The binder covers a surface of bacterial Coenzyme PQQ synthesis D where a small sheet meets neighbouring helices. Its opening loop lies against those helices, its first strand pairs with the edge of the sheet, and its first helix rests across the sheet's face. All structures and binding outcomes here are computed predictions, not laboratory measurements.

Target sequence: MGTNGISQESLVSQVKDIVASDIDDEKVMMSIEKGNYYGLDPVGSRVWELMEKPIKVSELIGALLGRYEVDRQTCEEDVLAFLRELHEAGIVRIEG

Starting binder: SRLPMYLYIFIIPSKDPEAAMEMAHEARKYLLENGFGRATVTFTGESKVDPDDEGKVLAVFEAETKDGTYVIEVPVPKEVFEKVVQ

Predicted starting complex, target first:
């Protein structure tokens, strides 16, 4: 499902070549391979933390719905768009 | 309500990745405090005097966003800036 992209059935995780530093729930990361630095807002930082081990996108969405006041459809749209950005930047891995 | 999640990409050429990461932390803080969404942010290598803090410089970045490209001036500790540019 979503053969060239990310769907709710996809298994996502942090790429392994990332060194992360955080201050007050805020993440800045460095890709060792690419030599780029990345920063995330607080919600994006939480999404990043949830992907420390492989997680299904549907489970990731469920965790966010339990934490934030947002409707399911909005959360689904925003999470999928964000994950596509992270994947295009080369810092998220799609495994399934 | 929306669940906005922003990715900032920082391009900071430096021989000192730990200092560059610290500079990226300062730039990220600035972007969030000033209401910037998604951006690709390039360190110019330049700085200005920080009129509010003698222990800092204003590190100059170019921030590319959906709404255009902006020059931003991020307060950074002098010692961090010096390590980045060495």
């Amino acid at each position: 499902m979503g053969t060239n992209g990310i769907s709710q059935e996809s298994l996502v995780s942090q790429v392994k070549d990332i060194v992360a530093s955080d201050i007050d729930d805020e993440k800045v990361m460095m890709s060792i391979e690419k030599g780029n630095y990345y920063g995330l807002d607080p919600v994006g930082s939480r999404v990043w933390e949830l992907m420390e081990k492989p997680i299904k996108v549907s489970e990731l969405i469920g965790a966010l719905l339990g934490r934030y006041e947002v409707d399911r459809q909005t959360c689904e749209e925003d999470v999928l768009a964000f994950l596509r950005e992270l994947h295009e930047a080369g810092i998220v891995r799609i495994e399934g | 309500s929306r669940l906005p999640m922003y990715l900032y990409i920082f391009i900071i050429p430096s021989k000192d990745p730990e200092a560059a990461m610290e500079m990226a932390h300062e730039a990220r803080k600035y972007l969030l405090e000033n209401g910037f969404g998604r951006a690709t942010v390039t360190f110019t290598g330049e700085s200005k005097v920080d009129p509010d803090d003698e222990g800092k410089v204003l590190a100059v970045f170019e921030a590319e966003t959906k709404d255009g490209t902006y020059v931003i001036e991020v307060p950074v500790p002098k010692e961090v800036f010096e390590k980045v540019v060495q």

Each candidate is made from, and compared with, the baseline: the best design so far.

## S1L and L32M

Binder S1 hydrogen-bonds to the backbone of target E69, and binder L32 rests against target D41. Would S1L with L32M compromise the binder's hold? Yes, the predicted hold loosens. M32 touches target D41 and P42, but L1 only brushes the surface. The lost hydrogen bond may be the cost.

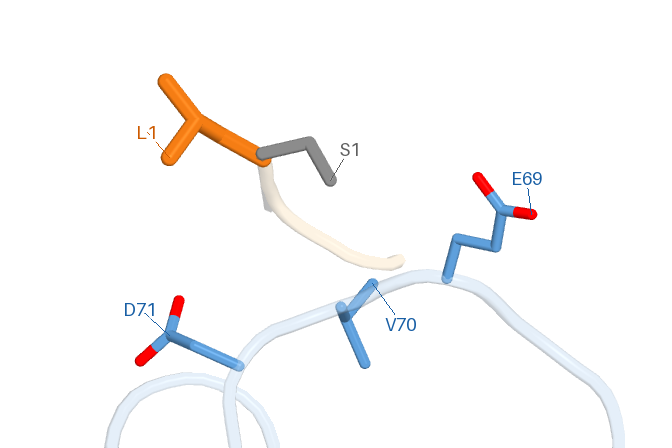
S1L near target E69, V70 and D71, with the old side chain gray, the new one orange and target residues blue. These views use one predicted model apiece and draw its polar contacts as dashes; the text counts only contacts that most of the models share.

## I12K and R28G

Binder I12, in a loop, touches target Y37. On the binder's helix, R28 meets target V28 and G39, forms a salt bridge with E26 and hydrogen-bonds to the L40 backbone. Are I12K and R28G likely to strengthen binding? No, it is predicted to weaken greatly. K12 hardly reaches Y37, and G28 has no lasting contact. Both losses probably matter, and glycine may also destabilise the helix.

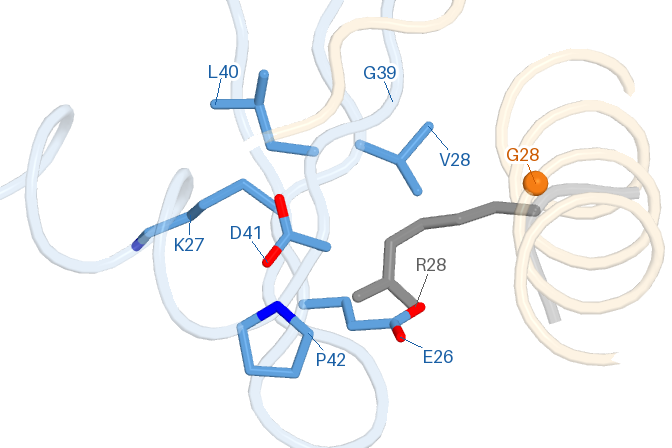
R28G near target E26, V28, G39 and L40.

## R28V and G35N

Unlike R28, binder G35 has no steady partner on the target. What do R28V and G35N do to recognition? Predicted recognition suffers badly. No reliable bound arrangement emerges, so contacts cannot explain why.

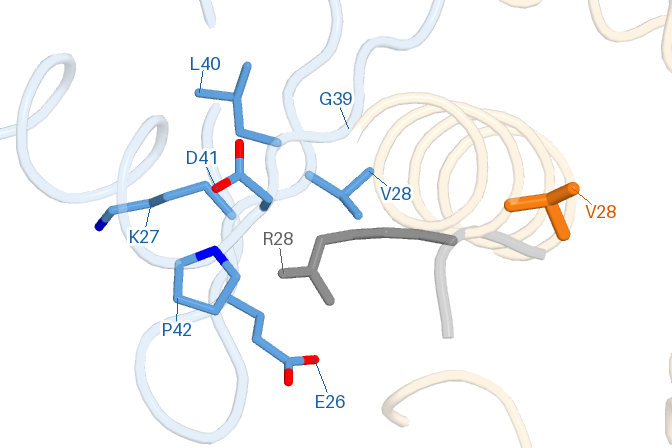
R28V, laid onto the baseline's pose, near target E26, V28 and G39.

## P4L and I12R

Binder loop residue P4 skims target D41 and V43, while I12 leans on target Y37. Would P4L with I12R hurt how the binder sticks? Yes, it is predicted to hurt a lot. L4 adds little, R12 only grazes Y37, and binder Y6 loses its backbone hydrogen bond to D41. Losing proline's rigidity or isoleucine's packing could unsettle the strand between them.

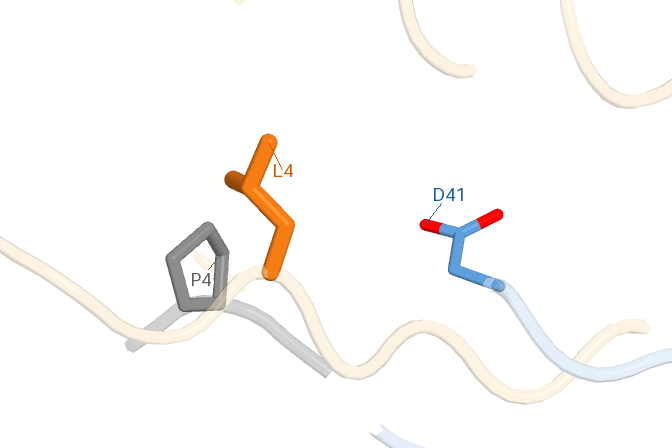
P4L beside target D41.

## I9Y and F10D

On the binder's strand, I9 and F10 touch target Y38, and F10 also packs and pairs backbones with target Y37. How is binding affected by I9Y and F10D? Very negatively, in the prediction. Y9 still meets Y38 and the backbone pairing survives, but D10 loses Y38. A small, charged side chain probably suits this aromatic patch poorly.

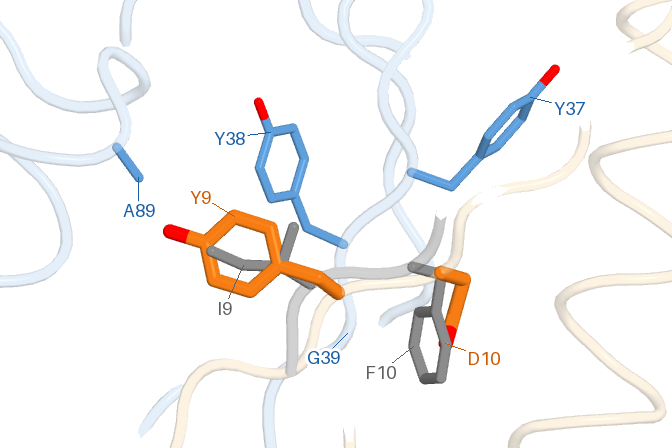
I9Y and F10D near target Y37, Y38 and A89.

## Y8H and M21K

Binder Y8 pairs with and covers target G39, while M21, on the binder's helix, spreads over target V19, S21, V28, M30 and Y37. Would Y8H with M21K compromise the hold? Yes, a weaker hold is expected. H8 keeps only the backbone bond, and K21 reaches only V28 and Y37. Charged lysine seems a poor substitute on this largely nonpolar face, though either edit could be responsible.

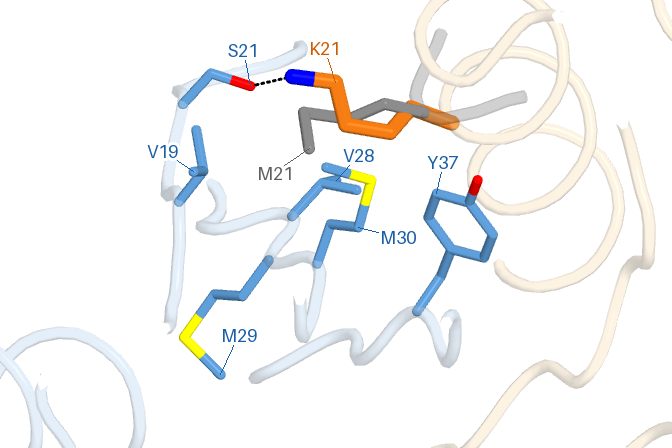
M21K near target V19, S21, V28, M30 and Y37.

## F10Y and I12S

Binder F10 and I12 both press against target Y37. Are F10Y and I12S likely to strengthen binding? No, computed binding is much weaker. Both new residues make only glancing contact, and position 10 loses its backbone pairing. The added polar groups may loosen this end of the strand.

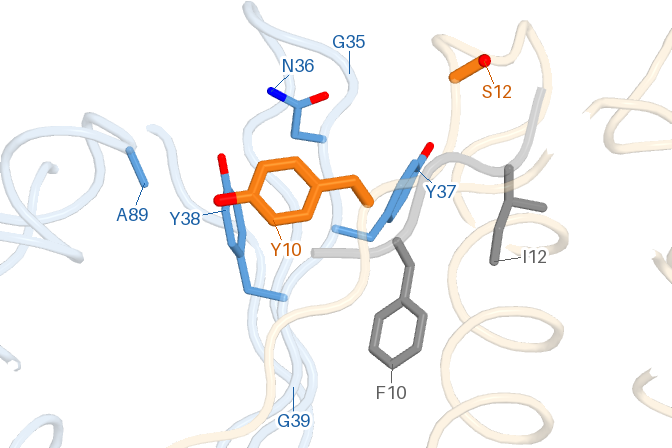
F10Y and I12S near target G35, N36, Y37 and Y38.

## I12M and A24L

Binder I12 sits against target Y37, while A24, on the binder's helix, scarcely reaches target V28 and Y37. What do I12M and A24L mean for recognition? It is predicted to suffer. L24 meets both residues, but M12 slips off Y37. That loss may outweigh the gain, or leucine may be too bulky.

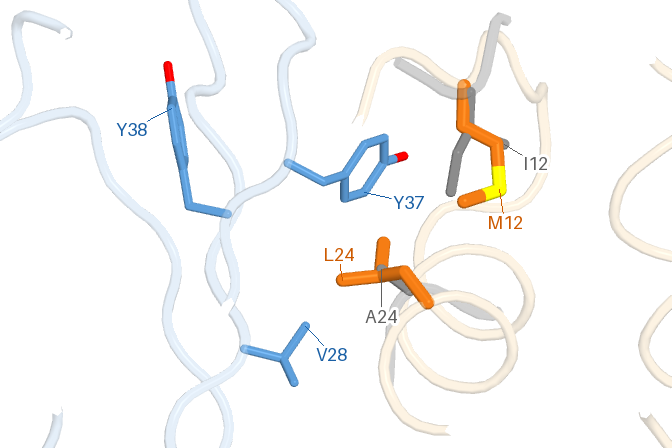
I12M and A24L near target V28, Y37 and Y38.

## I11L and A24V

Binder strand residue I11 has no lasting target contact, and A24 only skims target V28 and Y37. Would I11L with A24V hurt sticking? No, it is predicted to help. V24 settles against both residues, while L11 brushes target N36. Valine plausibly fills a small nonpolar gap, although its effect is not isolated. Both edits enter the baseline.

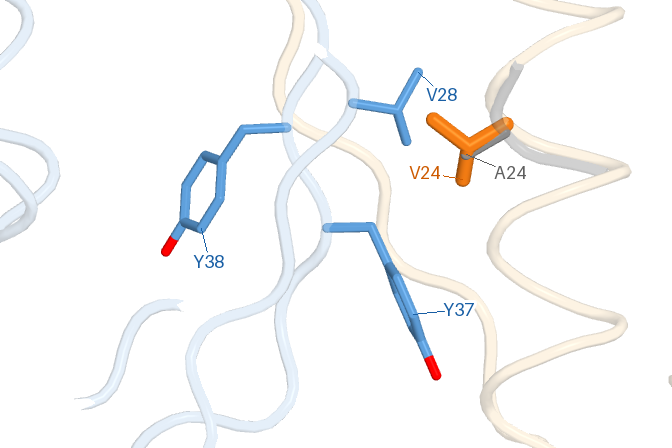
A24V near target V28, Y37 and Y38.

## L7K and L32A

On the binder's strand, L7 nestles among target Y38, L40 and L86, while binder L32 touches target D41. How is binding affected by L7K and L32A? Modelled binding falls sharply. K7 abandons that cluster and pairs backbones with target G39, and A32 loses contact. The strand seems to shift, perhaps to avoid burying a charge.

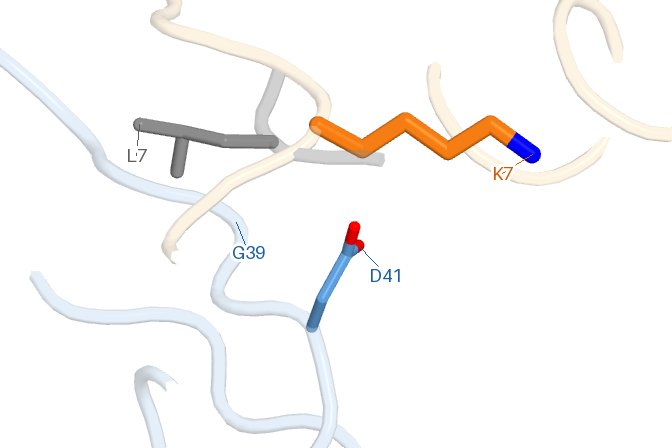
L7K near target G39 and D41, with the old binder laid onto the new pose.

## R28E and K29R

Binder R28 forms its salt bridge with target E26, while the adjacent K29 has no steady contact. Would R28E with K29R compromise the hold? Unlikely: the predicted hold stays about the same, and the baseline is unchanged. E28 sits near the like-charged E26, yet keeps contact with target G39 and the L40 backbone. The salt bridge therefore looks dispensable, though R29 grazes E26 and may compensate.

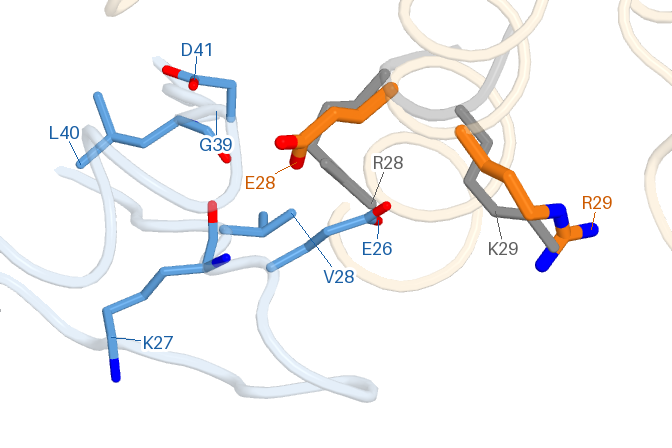
R28E and K29R near target E26, G39 and L40.

## H25K and R28L

In this baseline, binder helix residue H25 merely brushes target E26 and V28, while R28 engages target E26, G39 and L40. Are H25K and R28L likely to strengthen binding? Yes, stronger binding is predicted. K25 hydrogen-bonds to target S21 and lies along I23 and V28, while L28 covers E26 and G39. Lysine's long stem and polar tip seem to suit this mixed surface, and packing may suffice at position 28. Both edits join the baseline.

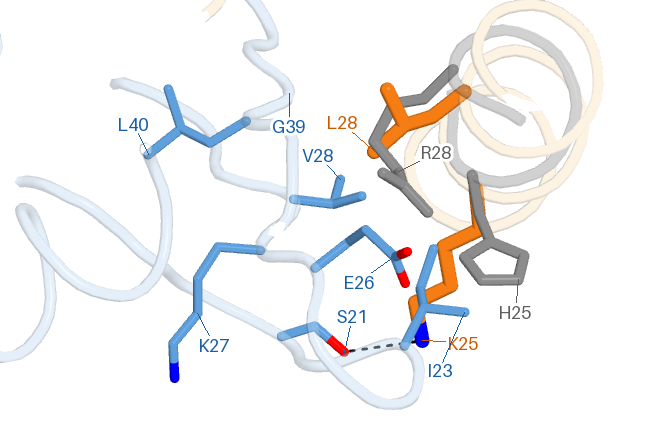
H25K and R28L near target S21, I23, E26, V28 and G39.

## Y6I and L7I

Binder Y6 contacts target D41, and L7 now touches target Y38, L40, E85 and L86. How do Y6I and L7I change recognition? Predicted recognition looks essentially the same, so neither edit is kept. I6 adds backbone pairing with D41, while I7 retains only L40 and L86. Gains and losses may cancel.

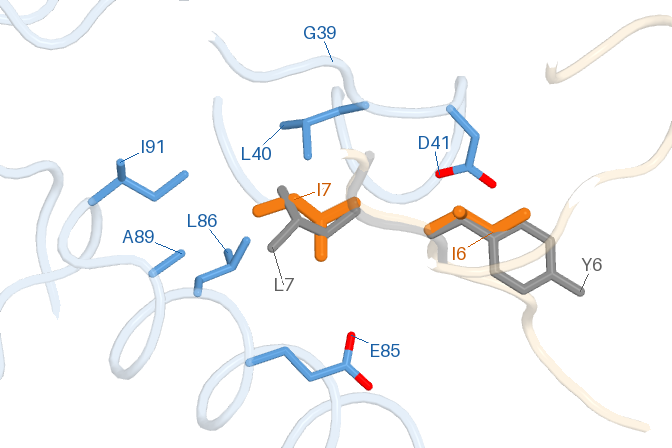
Y6I and L7I near target L40, D41, E85 and L86.

## S1E and F10W

Binder S1 now skims target V70, D71 and T74, and F10 lies against target Y37 and Y38. Would S1E with F10W hurt sticking? Yes, it is predicted to hurt. Both new residues keep the same partners, so the contacts leave this unexplained.

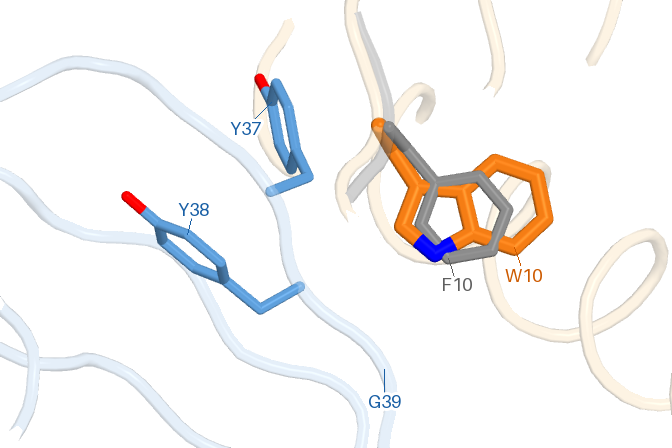
F10W near target Y37, Y38 and G39.

## Y8H and V24W

Binder Y8 covers target G39, and V24 fits against target V28 and Y37. How is binding affected by Y8H and V24W? It is expected to weaken greatly. The edited positions keep their partners, but binder F10, P17 and M21 lose target Y38, M30 and V28, respectively. Bulky tryptophan may prop the helix away from the sheet.

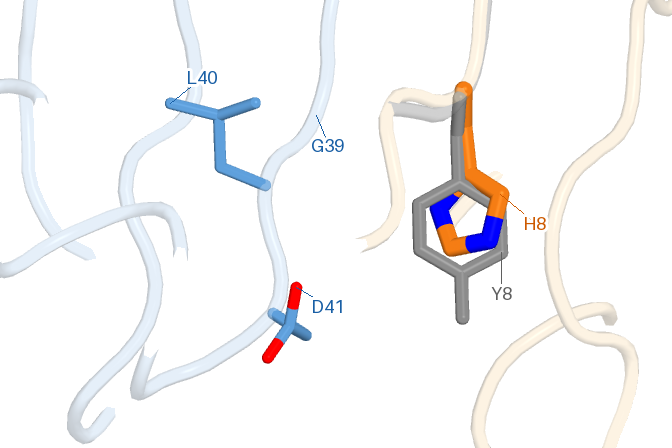
Y8H near target G39, L40 and D41.

## V24F and K25I

Binder V24 touches target V28 and Y37, while K25 reaches target S21, I23 and V28. Would V24F with K25I compromise the hold? Yes, severely, by prediction. F24 adds target Y38, but I25 keeps only I23, and binder F10 and P17 again lose contacts. Crowding at position 24 and the missing hydrogen bond to S21 are both plausible causes.

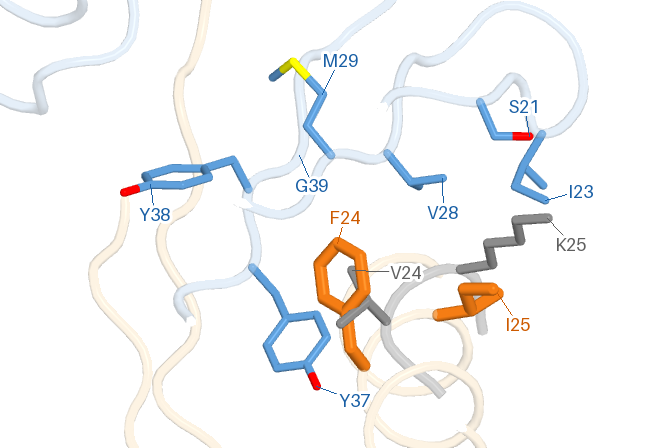
V24F and K25I near target S21, I23, V28, Y37 and Y38.

## The resulting design

The best design carries I11L, A24V, H25K and R28L. It is predicted to bind far better than the start, and its interface is modelled with confidence.

Final sequence: SRLPMYLYIFLIPSKDPEAAMEMVKEALKYLLENGFGRATVTFTGESKVDPDDEGKVLAVFEAETKDGTYVIEVPVPKEVFEKVVQ

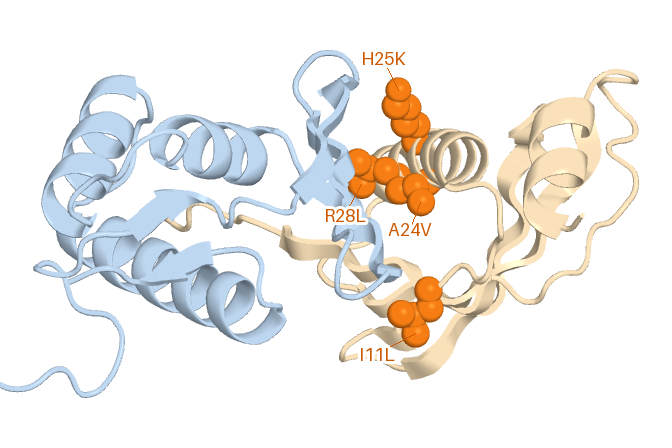
The final complex, with the target pale blue, the binder pale orange and the side chains changed from the start as orange spheres.

Because the edits come in pairs, preferences at single positions are inferences. Against the target's helices, the predicted interface relies on binder R2 beside target E77 and D78, nonpolar L3 and M5 around target V43, and binder R38 beside target E85. None of these is tested by an edit.

Along the binder's strand, the predictions favor intact backbone pairing with target Y37 and G39, leucine or isoleucine at 7, tyrosine at 8, phenylalanine at 10 and isoleucine just beyond, at 12. On its helix, they favor methionine at 21, compact valine at 24, lysine at 25, and a side chain at 28 that reaches target G39, with no need for positive charge. They argue against charges at binder positions 7, 10, 12 and 21, large rings at 24, and glycine or valine at 28.